# Side-chain swaps in a nanobody against Ligilactobacillus thioredoxin

The target was thioredoxin from Ligilactobacillus.

Target sequence: MAVNLTAKNFETETQDGLVMVDFWADWCQPCKMLNPILEQLEDEFGNQIKFAKVDVEKQMELAEKFGIQNIPAQILFIDGQAKEKVTGYKPKAQFEKYLTKKIADYQAED

Starting nanobody, numbered sequentially: QVQLVESGGGLVQAGDSLRLSCAASGRTSRYKYSGWFRQALGKEREFVAVINLNSGSTYYTDSVKGRFTISRDNAKNTVYLQMNSLKPEDTAVYYCARAPFISSDEYQFGEGTAYWGQGTQVTVSS

This is the structural model for those sequences.
Amino acid sequence: MAVNLTAKNFETETQDGLVMVDFWADWCQPCKMLNPILEQLEDEFGNQIKFAKVDVEKQMELAEKFGIQNIPAQILFIDGQAKEKVTGYKPKAQFEKYLTKKIADYQAED
Amino acid sequence: QVQLVESGGGLVQAGDSLRLSCAASGRTSRYKYSGWFRQALGKEREFVAVINLNSGSTYYTDSVKGRFTISRDNAKNTVYLQMNSLKPEDTAVYYCARAPFISSDEYQFGEGTAYWGQGTQVTVSS
Repeated sequence: MAVNLTAKNFETETQDGLVMVDFWADWCQPCKMLNPILEQLEDEFGNQIKFAKVDVEKQMELAEKFGIQNIPAQILFIDGQAKEKVTGYKPKAQFEKYLTKKIADYQAED
Repeated sequence: QVQLVESGGGLVQAGDSLRLSCAASGRTSRYKYSGWFRQALGKEREFVAVINLNSGSTYYTDSVKGRFTISRDNAKNTVYLQMNSLKPEDTAVYYCARAPFISSDEYQFGEGTAYWGQGTQVTVSS
């Protein structure tokens, strides 16, 4: 189950490991269409990647910090550092390919 | 707080042009999307045009492409809608809005994060 992020817990929840953050709002229909895909990705990758969400209506300053304007948007954080931003609706396979590569890269740094 | 003041509506004949203006005041820096929406009698409010005030990128609903142009004057904190080749089906109350976020592909603003003007009537007679 995805962790809800706020300005208060953001650093603690994202500073270690791989964290996939979804920026969303309840009025955003493409965000709703993406939800089942993100749930399937969490089922598949949840032991290796933490999944988290930011409600941009409640966390406007946090969303602005990361340059979020178009939603839905996702950012992968690796050890606290923001990586590529993905915007708009994307099919599951695109996320699977991306996350599989990032997990492999992260594990290889041992 | 953000306040939006619309102007430029009126009654015109088909084929005429009008220019709507939306002057913004207050703390507008986080409200980087400015858009025009319209509501015809008995219909729901619909998206017309939007501009990202930083990048200048614009998007239009299909029925107005090539006829309407959204533009900005950032020094005056004002956004314009130039409406050319007006048709009776363009008759509506036109609302300007400012927002920090926009939904991809449907170009909607959130009720809780957007500011809206009071509207200006555009009537196009046949």

All structures and binding effects here were computed rather than measured, and may be mistaken.

## Round 1: S104L and F109L

In the binder's CDR3, Ser104 hydrogen-bonded to the backbone of target Ile71 through both its side chain and its own backbone, while Phe109 grazed target Trp27. Predicted affinity was far lower with the two leucines. The variant could not be placed reliably. Losing serine's hydroxyl may have mattered, but so may losing the aromatic ring at 109.

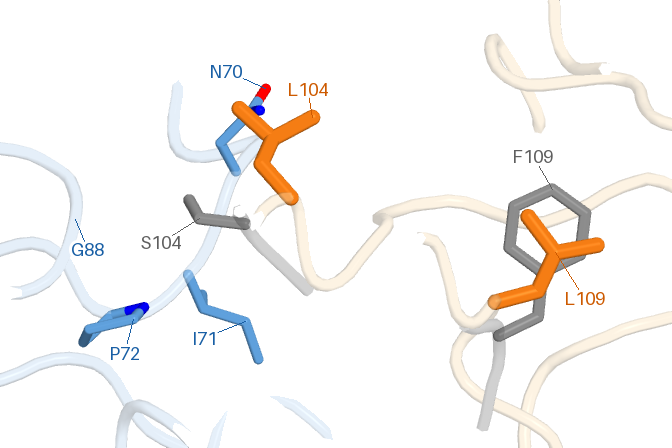
S104L and F109L overlaid on the earlier pose near target Asn70, Ile71 and Gly88, with old side chains gray, new ones orange and target residues blue. These views use one predicted model apiece and draw its polar contacts as dashes; some don't hold up in repeat predictions, and the text doesn't count them.

## Round 2: Y33F and S104E

Tyr33, in CDR1, lay against target Gln69 and hydrogen-bonded to Asn70, while Ser104 still held target Ile71. This pair was expected to enhance affinity and became the running best. Phe33 kept the packing but lost the hydrogen bond. Glu104 preserved the backbone pairing with Ile71, bonded to Asn70 and reached target Gly88. Serine's hydroxyl was therefore dispensable, perhaps because a longer polar side chain found other partners along the target's loops.

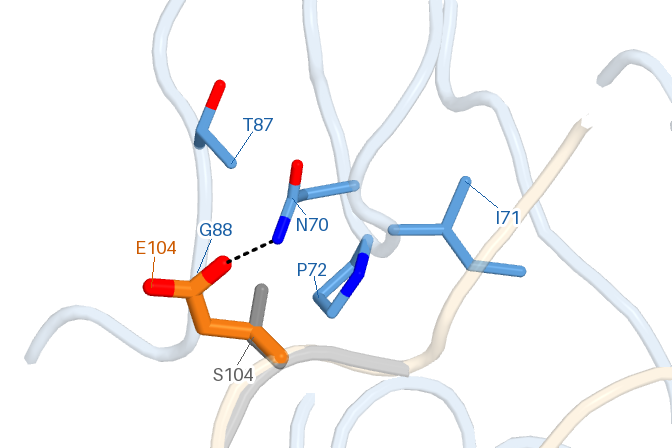
S104E beside target Asn70, Ile71, Pro72, Thr87 and Gly88.

## Round 3: K32P and T113L

Lys32 in CDR1 rested on target Gln69. Thr113 in CDR3 hydrogen-bonded to target Glu57 and packed against it and Met60. The variant was superior by the score, so both swaps were carried forward. Pro32 only brushed Gln69, and Leu113 kept the packing without the hydrogen bonds. Leucine plausibly suited the nonpolar methionine and proline may have stiffened CDR1, though neither was tested alone.

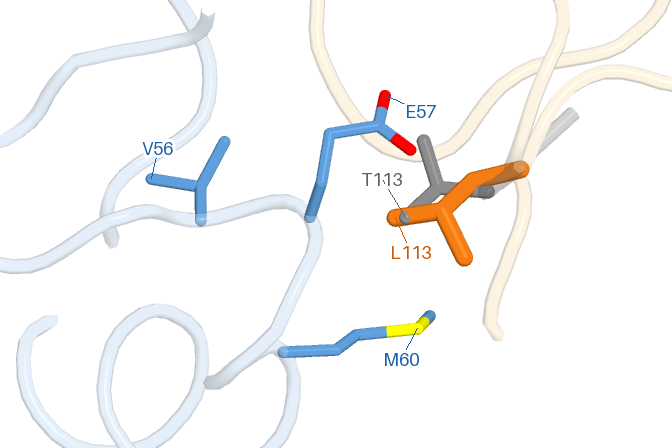
T113L beside target Val56, Glu57 and Met60.

## Round 4: E106G and L113F

Glu106 in CDR3 now only skimmed the target from Trp27 to Pro30, while Leu113 sat against target Glu57 and Met60. These swaps were expected to reduce affinity sharply. No dependable pose emerged. Glycine could have loosened the loop, or phenylalanine could have been too bulky for leucine's place.

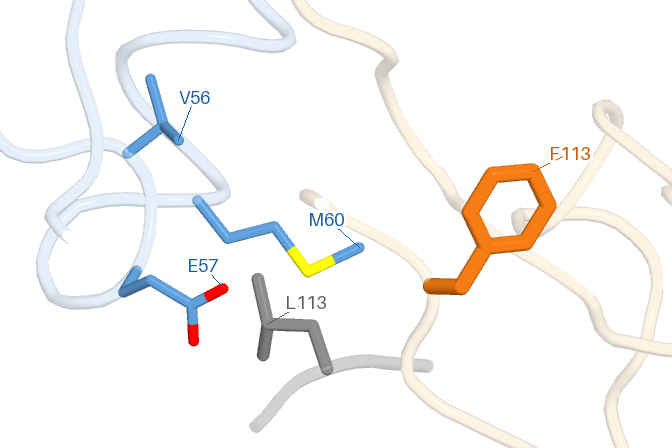
L113F overlaid on the earlier pose near target Val56, Glu57 and Met60.

## Round 5: P100L and E106Y

Pro100 in CDR3 packed against target Met60, and Glu106 lay at the edge of the interface. Against the running best, the variant was far inferior by the score. Leu100 reached target Glu64 as well as Met60, but Tyr106 merely grazed target Asn70, and binder Glu104 lost its hydrogen bond to that residue. Removing proline's constraint or adding a large ring may have shifted the loop.

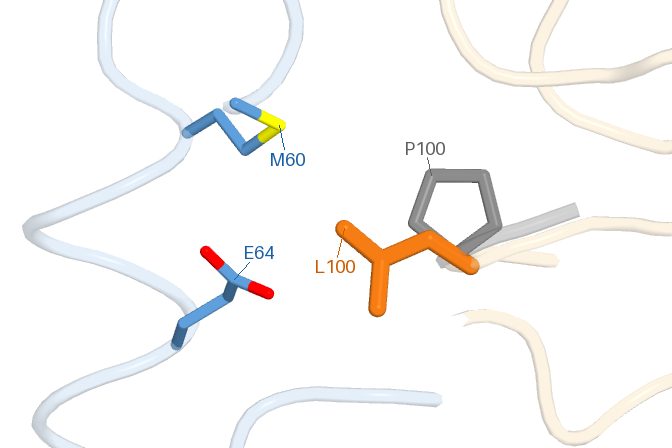
P100L beside target Met60 and Glu64.

## Round 6: F101Y and F109N

Phe101 in CDR3 nestled among target Trp27, Val56, Met60, Ala63, Ile68 and Gln69, whereas Phe109 had only slight contact with Trp27. Predicted affinity was much lower. The modelled placement was uncertain. A hydroxyl may have been unwelcome in the largely nonpolar pocket around 101. Alternatively, since both replacements of Phe109 accompanied a lost pose, that ring may have supported the loop itself.

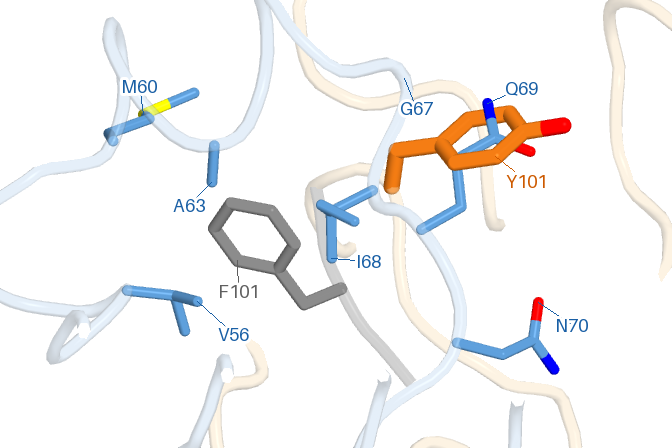
F101Y overlaid on the earlier pose near target Val56, Met60, Ala63, Ile68 and Gln69.

## Round 7: F101G and S103N

Phe101 filled that pocket, and nearby Ser103 touched target Cys28. A large reduction in affinity was expected from the pair. Again there was no trustworthy pose. Glycine offered no side chain to fill the pocket, a likely cost, although the larger asparagine could also have contributed.

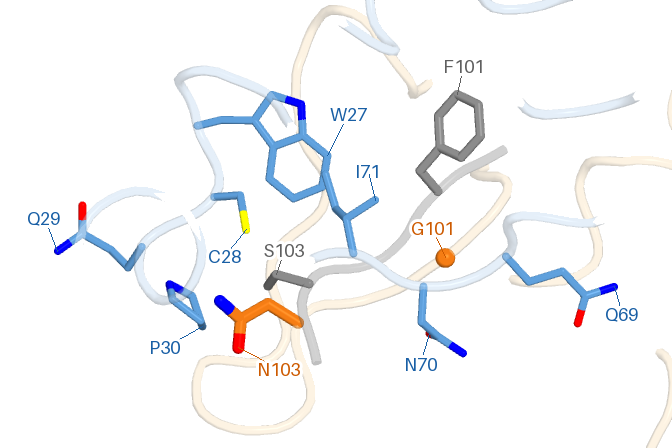
F101G and S103N near target Trp27, Cys28, Gln69 and Ile71.

## Round 8: E106L and L113F

The swaps replaced Glu106, lightly touching target Trp27 through Pro30, and Leu113, packed on target Glu57 and Met60. By the score, the result was greatly inferior. Neither new side chain held a consistent target contact, and binder Glu104 lost its bond to target Asn70. Phenylalanine apparently could not reproduce leucine's fit, though both of its tests also changed position 106.

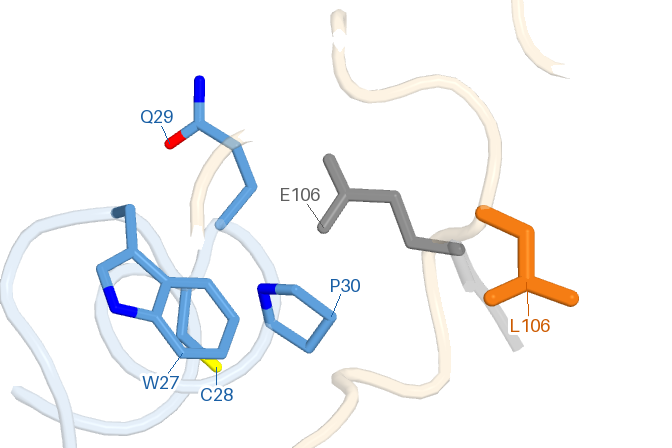
E106L near target Trp27, Cys28, Gln29 and Pro30.

## Round 9: R30L and S103Q

Arg30 in CDR1 leaned on target Met60 and formed a salt bridge with Glu64 on the same helix, while Ser103 contacted target Cys28. The variant's predicted affinity was far lower. Its position on the target was unresolved. Leucine could not pair with an acidic residue, and glutamine, like asparagine earlier, may have crowded the space at 103.

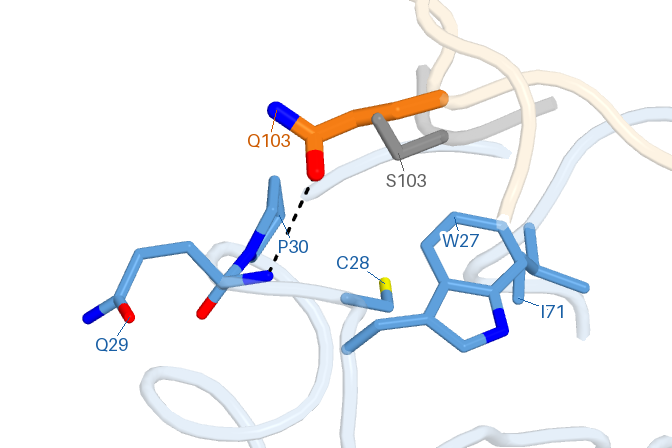
S103Q near target Trp27, Cys28, Gln29, Pro30 and Ile71.

## Round 10: F101Y and G112N

Phe101 occupied the pocket between target Trp27 and Met60, and Gly112 in CDR3 brushed target Glu57. Together the swaps were expected to reduce affinity greatly. Tyr101 retained the pocket contacts and added a hydrogen bond to the backbone of Met60. Asn112 had no lasting target contact, and binder Ser103 left target Cys28. The new bond may not have repaid the cost of burying a hydroxyl, but Asn112's share was unknown.

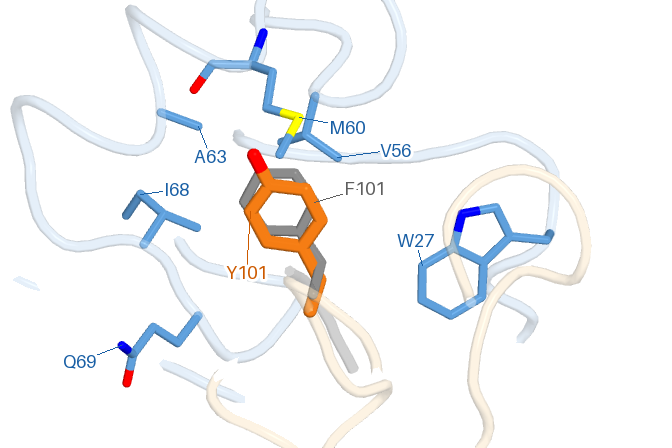
F101Y among target Trp27, Val56, Met60, Ala63, Ile68 and Gln69.

## Round 11: P32K and F33Y

These swaps restored the starting CDR1, replacing Pro32, which grazed target Gln69, and Phe33, which packed against it. The reversion proved far inferior by the score. Tyr33 regained its hydrogen bond to target Asn70 and Lys32 hardly met Gln69, while binder Tyr31 lost contact with target Met60. At least one of the earlier CDR1 swaps thus mattered, possibly by shaping the loop.

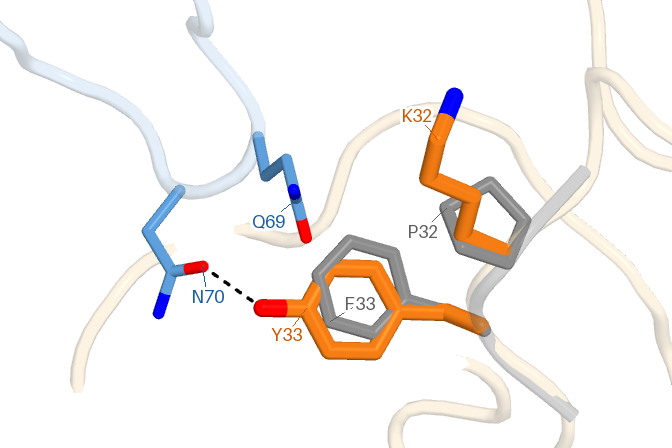
F33Y and P32K beside target Gln69 and Asn70.

## Round 12: P32S and F101V

Pro32 sat lightly on target Gln69, and Phe101 spanned the nonpolar pocket. With serine and valine, predicted affinity was much lower. Ser32 hydrogen-bonded to Gln69, but binder Asn52 in CDR2 lost its own bond there, and binder Arg30 and Tyr31 came off target Met60. Val101 touched target Met60, Gln69 and Ile71 but missed Trp27, Val56, Ala63 and Ile68, suggesting it was too short for the pocket.

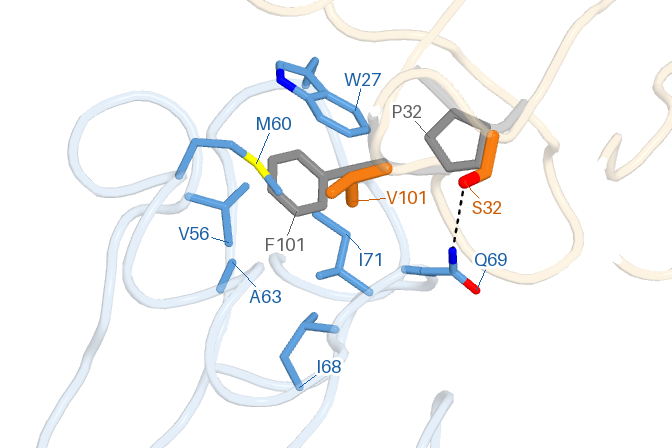
F101V and P32S near target Trp27, Met60, Gln69 and Ile71.

## Round 13: E106I and G110P

Glu106 skimmed target Trp27 through Pro30, and Gly110 in CDR3 grazed target Trp27 and Glu57. Predicted affinity was lower, though the drop was less severe than in the preceding round. Ile106 packed on Pro30, Pro110 on Trp27, and binder Gln108 bonded to the target backbone at Trp27 and Gln29. Binder Ile102 lost its packing on target Asn70, but the contacts gave no clear explanation.

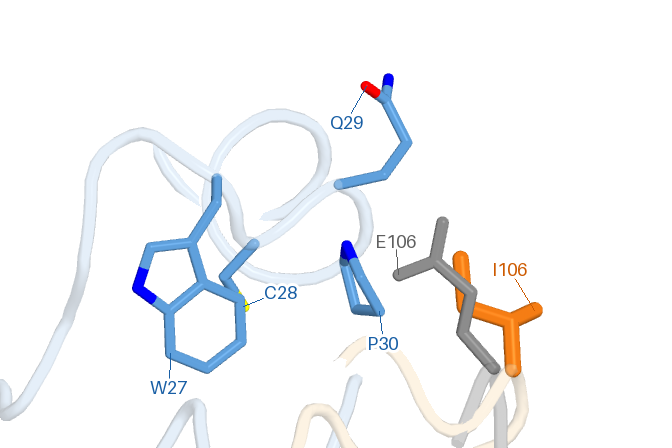
E106I beside target Trp27, Cys28, Gln29 and Pro30.

## Round 14: P32G and I102L

Pro32 brushed target Gln69. Ile102 in CDR3 paired its backbone with target Gln69 and Ile71 and lay against Asn70. The variant was markedly inferior by the score. No convincing pose was found. Glycine may have made CDR1 too flexible, or leucine may have supported the backbone pairing less well than isoleucine.

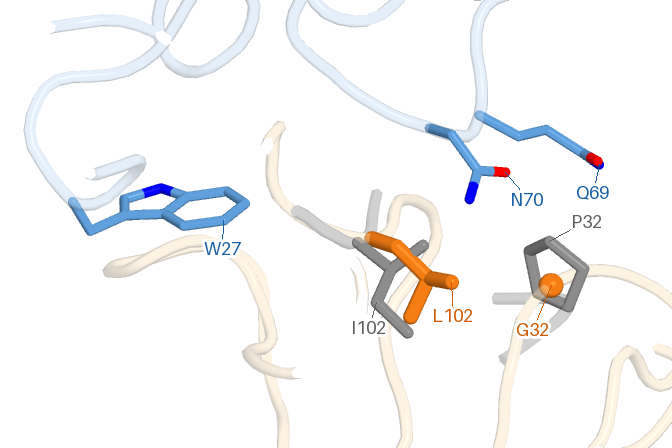
I102L and P32G overlaid on the earlier pose near target Trp27, Gln69 and Asn70.

## Round 15: E106N and G112R

Both old residues were peripheral, Glu106 beside target Trp27 through Pro30 and Gly112 beside target Glu57. Predicted affinity was higher, making this the running best. Asn106 grazed target Gln29 and Pro30, Arg112 grazed Glu57 and Lys58, and binder Ser103 gained packing on Trp27. Such light contacts explained little. Removing a negative charge and adding a positive one may have suited this acidic target, although no new salt bridge appeared.

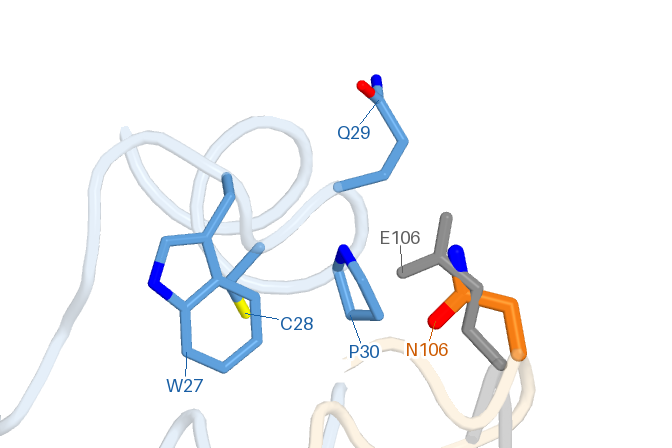
E106N beside target Trp27, Cys28, Gln29 and Pro30.

## Round 16: I102V and N106H

Ile102 held the backbone pairing with target Gln69 and Ile71, and Asn106 lightly touched target Gln29 and Pro30. The swaps were expected to reduce affinity substantially. Val102 kept isoleucine's contacts and His106 packed on Gln29 and Pro30, but binder Glu104 lost its bond to target Asn70. The same loss had accompanied tyrosine and leucine at 106, so some larger side chains there may have displaced the loop.

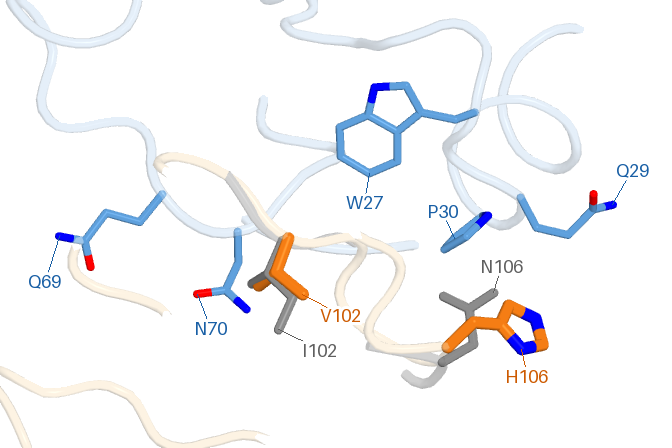
I102V and N106H near target Trp27, Gln29, Pro30, Gln69 and Asn70.

## The overall best design

The round 15 design was the overall best, carrying K32P, Y33F, S104E, E106N, G112R and T113L. Its predicted affinity was far higher than the starting nanobody's, and its interface was modelled with confidence.

Final sequence: QVQLVESGGGLVQAGDSLRLSCAASGRTSRYPFSGWFRQALGKEREFVAVINLNSGSTYYTDSVKGRFTISRDNAKNTVYLQMNSLKPEDTAVYYCARAPFISEDNYQFGERLAYWGQGTQVTVSS

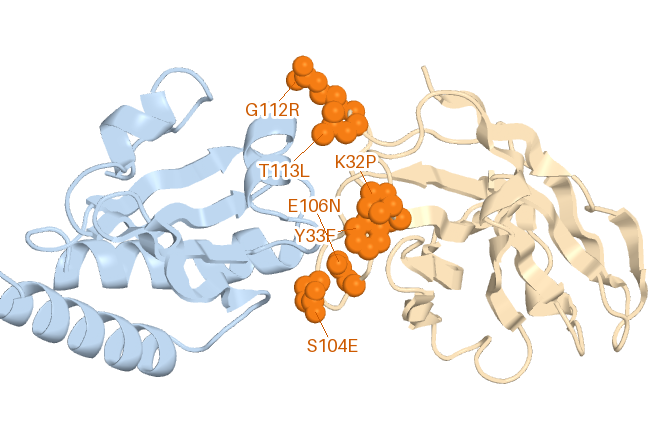
The final complex, with the target pale blue, the binder pale orange and side chains differing from the start as orange spheres.

## What this target wants from a binder

Because swaps came in pairs, individual preferences remain inferences. The predictions favor phenylalanine at binder position 101, filling the pocket lined by target Trp27, Val56, Met60, Ala63 and Ile68. They also favor backbone pairing with the target's Gln69 to Ile71 loop, supplied by Ile102 and Glu104, with Glu104 also bonding to Asn70 and a small Ser103 fitting against target Trp27 and Cys28.

Around target Met60, they favor packing by binder Tyr31, Pro100 and Leu113, plus a positive Arg30 to pair with target Glu61 and Glu64. Near target Gln69, they favor binder Pro32, Phe33 and the hydrogen-bonding Asn52, and at the rim, Asn106 together with Arg112.

The predictions argue against shrinking Phe101 or giving it a hydroxyl, replacing Pro32, Ile102 or Phe109, enlarging Ser103, and placing rings at 106 or 113. Extra contacts at the rim were no guarantee of higher predicted affinity, especially when the contacts with target Asn70 were disturbed.